# Substitutions in a minibinder against GldM

The target was the gliding motility-associated protein GldM C-terminal domain-containing protein from Weeksellaceae.

Target sequence: MKSIFFHSRWYLMCLLFFGYTQSFAQLSQNQEGSPAQCTQKLKLISDKMMFTQNRQEKPVKVDIIIDPLSSTIKTILQEPGQKVPSERIYQIKNMNCTVNDNFTFGRVIYSVASNNPDGSFSSGEFLLEATKRGLFFSNTIDPPQDKAIIPITKFEKL

Starting binder: GALTERKIRNIRKGNEFMQEQMAEVRAQPRPPLDRLENLADMLQQPLDGFRAQAAQTDDPAARAFYEKYARSHAALLAELEQLIREAKQ

Computed backbone of the complex, before any changes:
């Protein structure tokens, strides 16, 4: 019976539209023609990480450069006493932008890929989230004991 | 460390990822200089590592594996260095 497949497809679209409007917004924003504020090159600056499991804060100088037109995110981290910063470069594979023009409400989700220093493949997901309490950057797929949130203290449009 | 099947697969996938990045660059008439420089940076550290591993190992199969991926990364890096020179003109 092939009619159940067609009814299910239409029924699912109605359910997704009615019950999962945020899912439709996410799908429509997988395009590289994202809203103008999400195609702008950004520099995000912070001075700490906040670990969610144990609520500890770690002092660290953070620079994150997001360049959507070149499809890259560069992270530059420097702990106190570290002489050479830790730098990683990530390729943006997909971007889901629901943040407003001035980055005070909403989120940007970056699906990323990179190679580890040993040449092995790695993939991940970053979240830039704008809330009433501020702007936060995090890696969403880290296990709970490693999950950290970077509170952005200054951002610059480049 | 030891060259396990999982490590072999992950390094092969990493090489495929770099090949895909290069294919995207080759398809652009004027790839941005920053894009080229970022890719070159991504290739350098693994290249150095593959060469070091090939020099250190006593296992001929492991040496051949690391030499293969060192050659692959070196070739891409040489192509990027040429594109970077052209982009600066």
């Amino acid at each position: 019976m092939k009619s159940i497949f067609f009814h299910s497809r239409w029924y699912l679209m109605c359910l997704l539209f009615f019950g999962y409007t945020q899912s439709f917004a996410q799908l429509s924003q997988n395009q590289e023609g994202s809203p103008a504020q999400c195609t702008q090159k950004l520099k995000l600056i912070s001075d700490k990480m906040m670990f969610t499991q144990n609520r500890q804060e770690k002092p660290v100088k953070v620079d994150i450069i997001i360049d959507p037109l070149s499809s890259t995110i560069k992270t530059i981290l420097q702990e106190p006493g570290q002489k050479v910063p830790s730098e990683r470069i990530y390729q943006i594979k997909n971007m889901n932008c629901t943040v407003n023009d001035n980055f005070t409400f909403g989120r940007v989700i970056y699906s990323v890929a990179s190679n580890n220093p040993d040449g092995s493949f790695s993939s991940g997901e970053f979240l830039l989230e704008a809330t009433k309490r501020g702007l936060f950057f995090s890696n969403t797929i880290d296990p709970p004991q490693d999950k950290a949130i970077i509170p952005i203290t200054k951002f610059e449009k480049l | 460390g030891a060259l396990t099947e999982r490590k072999i697969r992950n390094i092969r996938k990493g090489n495929e990822f770099m090949q895909e990045q290069m294919a995207e660059v080759r398809a652009q008439p004027r790839p941005p200089l920053d894009r080229l420089e970022n890719l070159a940076d991504m290739l350098q550290q693994p290249l150095d590592g593959f060469r070091a591993q090939a020099a250190q190992t006593d296992d001929p199969a492991a040496r051949a594996f690391y030499e293969k991926y060192a050659r692959s990364h070196a070739a891409l890096l040489a192509e990027l260095e040429q594109l970077i020179r052209e982009a600066k003109q």

All structures and effects came from comparing computer predictions, and none was measured.

## Round 1: G49Y

Against the target, the G49Y variant was predicted to outperform the starting binder. Gly49, in the binder's helix 2, had made no steady contact, whereas Tyr49 packed against the target's loop residue Asp118. A side chain here probably added contact surface, and replacing glycine may have steadied the helix. This variant became the working design.

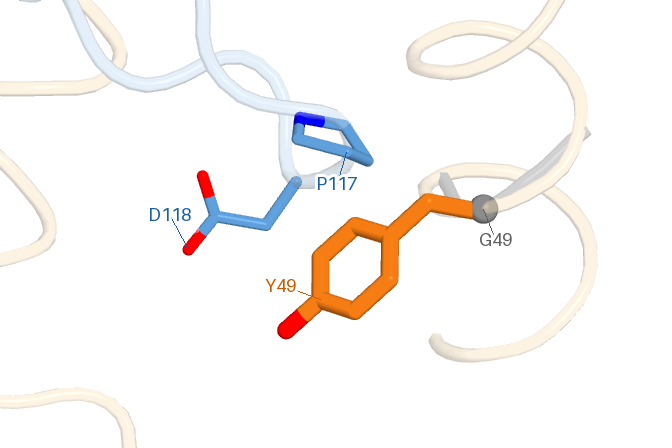
G49Y beside target Pro117 and Asp118, with the old side chain gray, the new one orange and target residues blue. In every panel, a dashed line is a polar contact in that particular model; a bond that most other predictions lack is treated as absent in the text.

## Round 2: G14V + Q21L + F50Y

Put simply, G14V + Q21L + F50Y made the modelled binder stick far less tightly, and was discarded. In helix 1, Gly14's backbone had hydrogen-bonded to target Asn115 and Gln21 had met target Gln91; Phe50 had rested on target Asp118 and Gly119. No reliable pose emerged. Valine may have crowded the close approach that glycine allowed, though it was not tested alone.

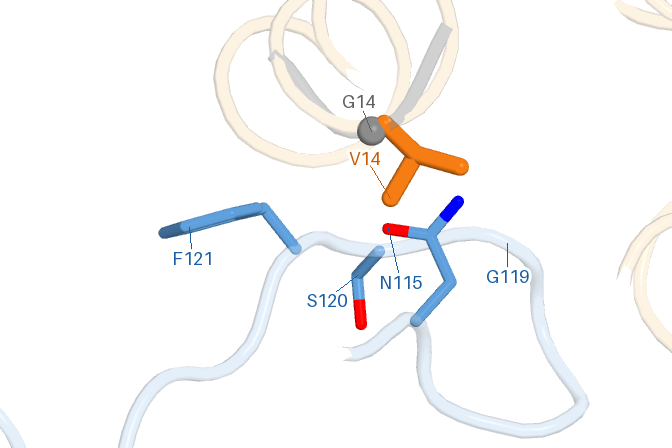
G14V near target Asn115, Gly119, Ser120 and Phe121.

## Round 3: R6Q + N10Q + F50A

The binder with R6Q + N10Q + F50A was expected to bind about as avidly as the working design, which was kept. Position 6 still lacked a steady contact, and Gln10 preserved Asn10's packing on target Ser120 and backbone hydrogen bond with target Phe121. Ala50 lost the phenylalanine's contacts, while binder Lys7 gained a salt bridge with target Asp118, possibly compensating.

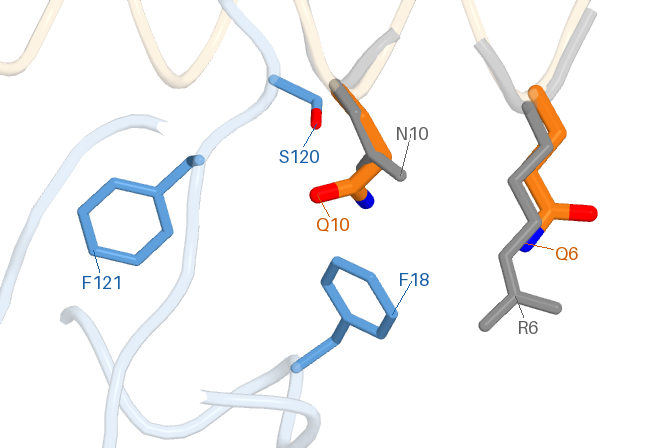
N10Q and R6Q with target Phe18, Ser120 and Phe121.

## Round 4: R35M

The R35M variant performed far worse than the working design in the prediction and was dropped. Arg35, in helix 2, had only grazed target Ser70 and Gln91, yet methionine left the binder without a dependable pose. Those polar neighbours may prefer a polar partner, but such light contacts did not explain so large a loss.

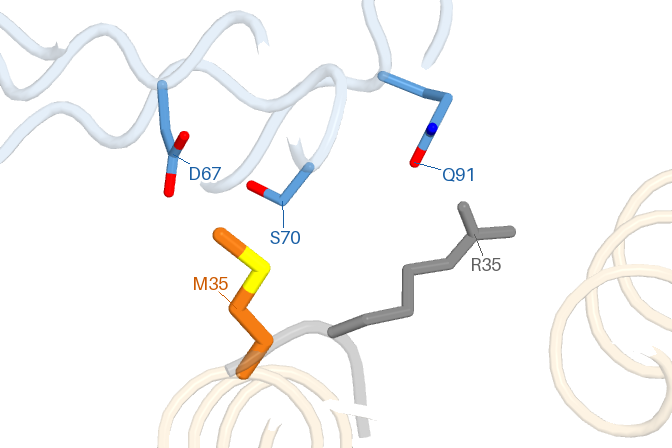
R35M near target Asp67, Ser70 and Gln91.

## Round 5: K13Y + F17T + Q21H

K13Y + F17T + Q21H was predicted to loosen binding greatly and was set aside. In helix 1, Lys13 had lain against target Phe121, Gln21 against target Gln91, and Phe17 across target Gln91, Ala113, Ser114 and Phe121. The variant found no convincing placement. Small, polar threonine probably could not cover the ring's footprint, although the other substitutions may have contributed.

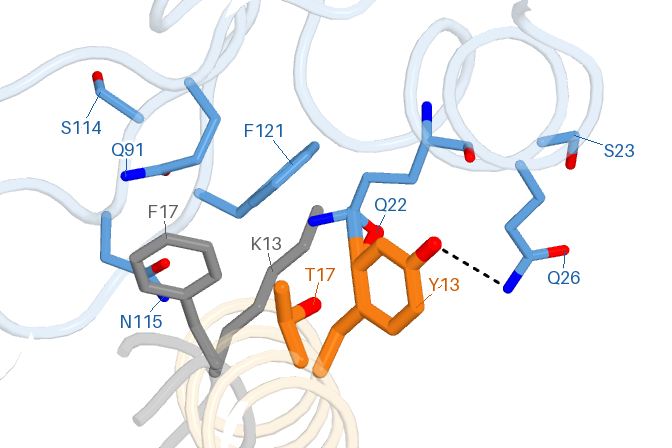
F17T and K13Y with target Gln91, Ser114, Asn115 and Phe121.

## Round 6: I11K + D41H + Q45L

With I11K + D41H + Q45L, expected binding was far weaker, so the working design stood. Binder Ile11 had packed on target Ser120, Gln45 on target Pro117, and Asp41 on target Ile89 near the like-charged Glu87. Removing that repulsion might have helped, but the complex could not be modelled reliably and the cause remained unclear.

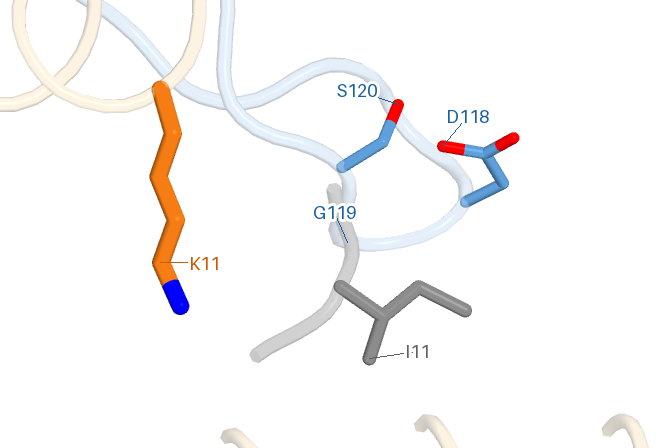
I11K near target Asp118, Gly119 and Ser120.

## Round 7: N38W + D41I + P46W

The N38W + D41I + P46W variant fared far worse computationally and was not kept. These helix 2 positions had contacted target Thr72, Ile89 and Gly119, with Asn38 hydrogen-bonding to Thr72. The binder now sat differently: Trp38 met target Met50 and Arg55, Ile41 met Met50 and Phe136, and Trp46 met Pro143 and Pro144. The added hydrophobic bulk perhaps did not fit the original site.

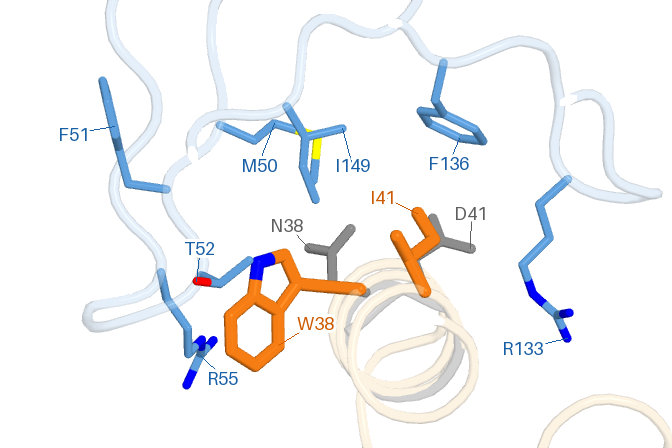
N38W and D41I with target Met50, Arg55 and Phe136.

## Round 8: P32L + D41E + H73Y

P32L + D41E + H73Y made the binder stick far less tightly in the model and was abandoned. Neither Pro32, in a binder loop, nor His73, in helix 3, had held a steady contact. Glutamate kept a negative charge at position 41 and may have carried it closer to target Glu87, but no trustworthy pose remained to check this.

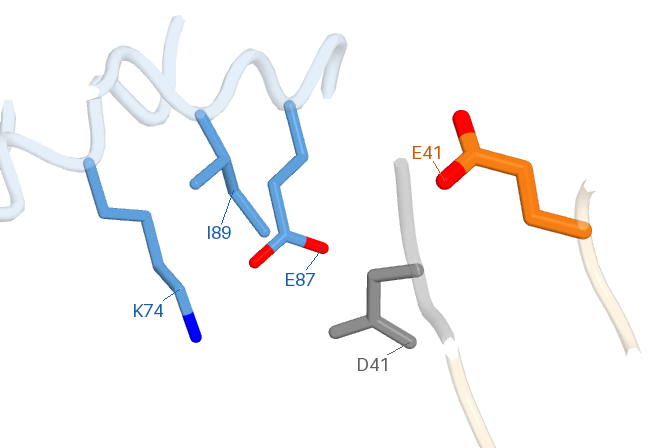
D41E near target Lys74, Glu87 and Ile89.

## Round 9: Q21Y + Q45V + P46I

The binder with Q21Y + Q45V + P46I was expected to bind far less avidly and was discarded. Tyr21 and Val45 retained the contacts with target Gln91 and Pro117, and Ile46 extended from target Gly119 to Asn115 and Pro117. Binder Met18 also reached Asn115, but Asn10 and Ile11 lost their packing on target Ser120. The new contacts may have come at the cost of helix 1's seating.

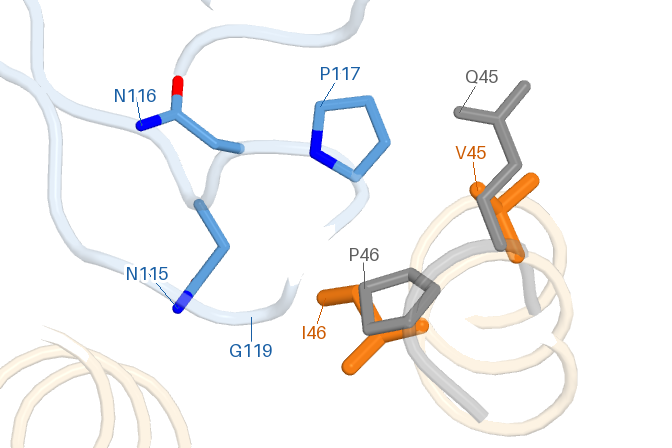
P46I and Q45V beside target Asn115, Pro117 and Gly119.

## Round 10: N10Q + P32N + D41K

Against the target, N10Q + P32N + D41K was predicted to outperform the working design, and replaced it. Gln10 added a hydrogen bond to target Phe121's backbone, and Asn32 reached target Ser70. Lys41 turned the repulsion with target Glu87 into a salt bridge, despite lying near target Lys74. Binder Met18, Asn38 and Met42 gained contacts while Ile11, Gly14 and Gln21 lost some. Charge reversal was a plausible contributor, though never isolated.

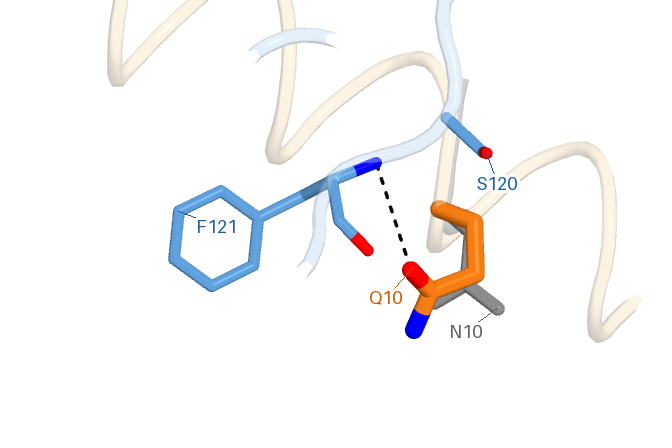
N10Q beside target Ser120 and Phe121.

## Round 11: R6Q + K13R + Q45W

Put simply, R6Q + K13R + Q45W tightened predicted binding, giving a new working design. Gln6 reached target Leu15, where arginine had made no steady contact, and Arg13 stayed against target Phe121. Gln45 had packed only on target Pro117, whereas Trp45 also covered Glu87 and Ile89. Its broad ring probably suited this partly hydrophobic surface, although the gain belonged to the whole set.

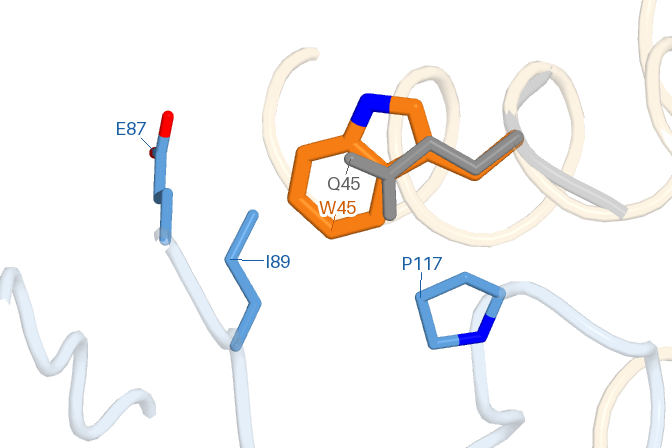
Q45W with target Glu87, Ile89 and Pro117.

## Round 12: Y49D

The binder with Y49D was expected to bind about as avidly as the working design, which kept its tyrosine. Asp49 still packed on target Asp118, despite their shared charge. The earlier gain at this position therefore seemed to reflect replacing glycine more than any need for an aromatic ring.

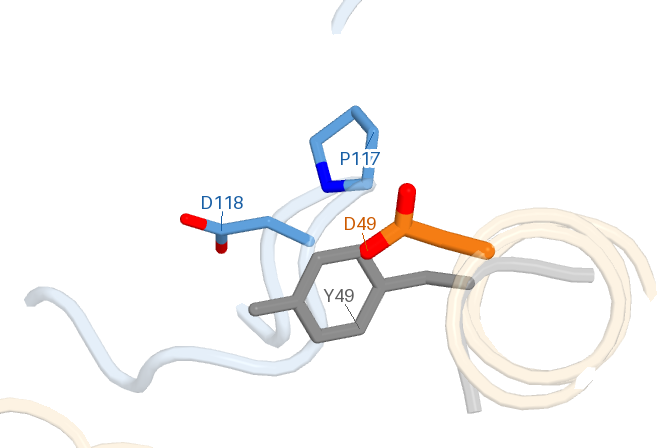
Y49D beside target Pro117 and Asp118.

## Round 13: Q21H + M42H + W45L

The Q21H + M42H + W45L variant performed far worse in the model and was dropped. His21 firmed up a faint contact with target Gln91. His42 hydrogen-bonded to target Ser114 and Ile89's backbone but lost methionine's contacts with Asn115, and Leu45 retained only target Pro117. Binder Pro46 lost Pro117, and His73 its hydrogen bond to Asn115. The new polar bonds apparently could not repay these losses.

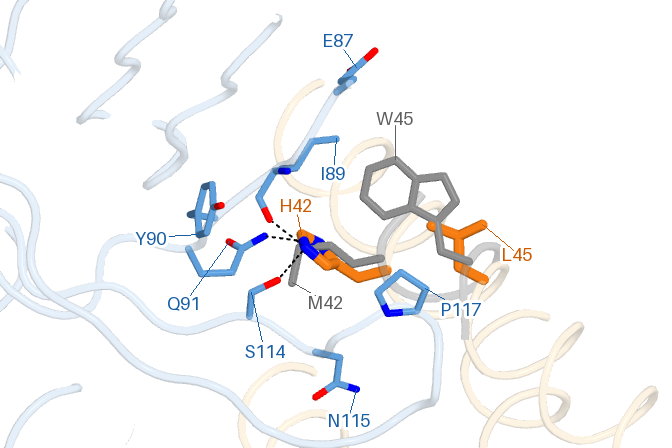
M42H and W45L with target Glu87, Ile89, Ser114, Asn115 and Pro117.

## Round 14: F17Y + D34F + K41F

F17Y + D34F + K41F sharply weakened predicted binding and was not adopted. Removing binder Asp34 eliminated a like-charge pairing with target Asp67, but Phe41 could not form the salt bridge with target Glu87, and Tyr17 added a hydroxyl to a closely packed ring. Without a credible pose, their effects could not be separated.

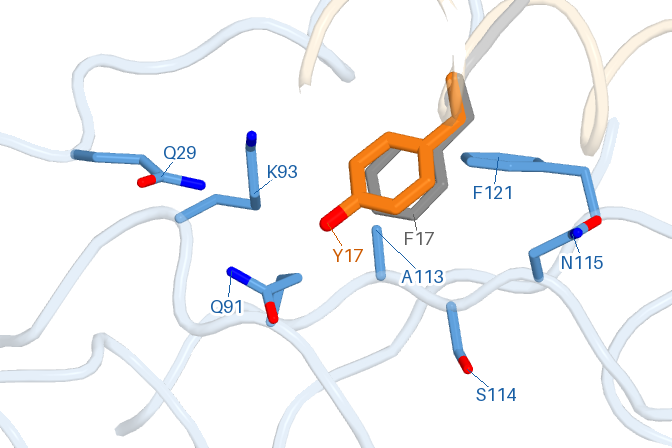
F17Y near target Gln91, Ala113, Ser114, Asn115 and Phe121.

## Round 15: I11T + F17L + E24K

The binder with I11T + F17L + E24K was expected to bind less avidly, and the working design stayed. Position 11 remained peripheral. Leu17 held target Ala113, Ser114 and Phe121 but lost Gln91 and Asn115. Lys24 gave up glutamate's salt bridge with target Lys93, which binder Glu20 took over. Binder Asn38 also lost its hydrogen bond to target Thr72. Leucine's smaller footprint may have contributed to the decline.

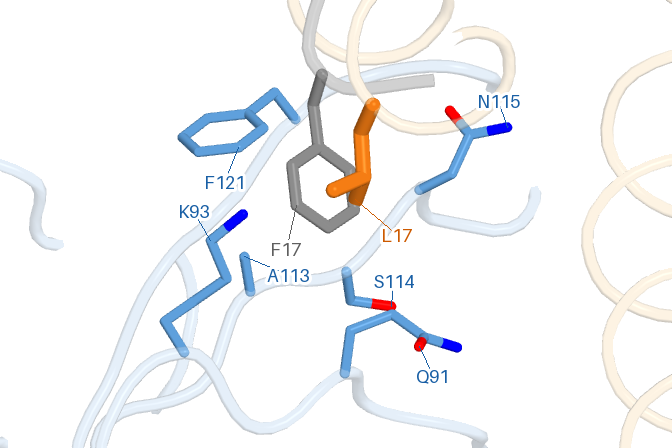
F17L with target Gln91, Ala113, Ser114, Asn115 and Phe121.

## Round 16: Q10M + G14L + N15Y

Against the target, Q10M + G14L + N15Y was predicted to perform far worse and was discarded. Met10 lost target Leu15 and the side-chain hydrogen bond to Phe121, while Tyr15 made no steady contact. Leu14 pressed on target Asn115 and Gly119 through Phe121, which glycine had only brushed. Binder Phe17 lost target Ser114 and Asn115, and Met18 lost Asn115, suggesting that leucine propped helix 1 away.

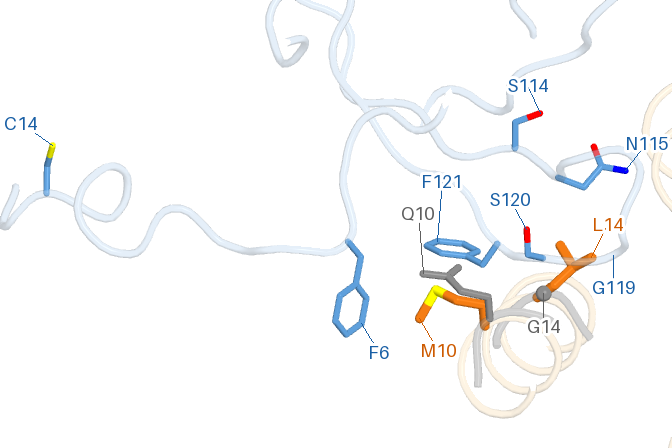
Q10M and G14L with target Asn115, Gly119, Ser120 and Phe121.

## Round 17: E24R + R35E + F50M

E24R + R35E + F50M left the modelled binder sticking about as tightly as before and was not carried forward. Arg24 lost the salt bridge with target Lys93, Met50 only skimmed target Asp118 and Gly119, and binder Phe17 and Met42 shed some packing. Glu35 kept target Ser70 and hydrogen-bonded to Gln91, perhaps compensating. Given the methionine result, polarity seemed to matter more at position 35 than positive charge.

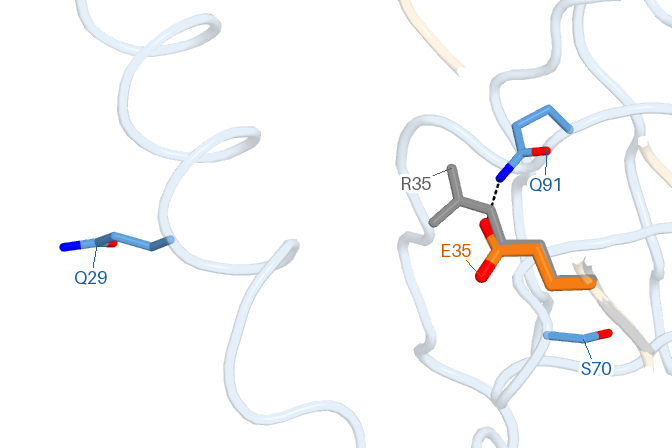
R35E near target Gln29, Ser70 and Gln91.

## What the predictions favored

The best design came from round 11 and carried R6Q + N10Q + K13R + P32N + D41K + Q45W + G49Y. It was predicted to bind far better than the starting binder, with a confidently modelled interface.

Final binder: GALTEQKIRQIRRGNEFMQEQMAEVRAQPRPNLDRLENLAKMLQWPLDYFRAQAAQTDDPAARAFYEKYARSHAALLAELEQLIREAKQ

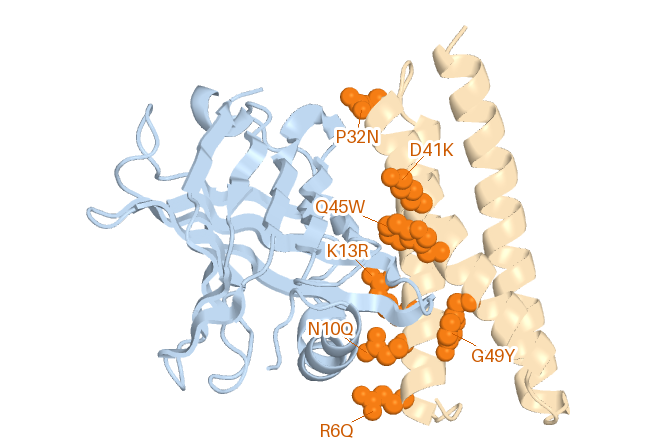
The final complex, with the target pale blue, the binder pale orange and side chains that differ from the start as orange spheres.

On binder helix 1, the predictions favored Gln10 hydrogen-bonding to target Phe121, a tiny residue at position 14, and Phe17 spanning target Gln91, Ala113 through Asn115, and Phe121. On helix 2, they favored polar side chains at positions 35 and 38 facing target Ser70 and Thr72, a positive charge at 41 opposite Glu87, and broad hydrophobic packing from Met42 and Trp45 over Ile89 and the Ser114 to Pro117 stretch. Position 49 did better with tyrosine than glycine and accepted aspartate, while position 50 appeared tolerant.

The predictions argued against methionine at binder position 35. Since the remaining evidence came from combined substitutions, they warned more tentatively against enlarging Gly14 or Pro46, replacing Phe17, shrinking Trp45, and putting acidic or hydrophobic residues at position 41.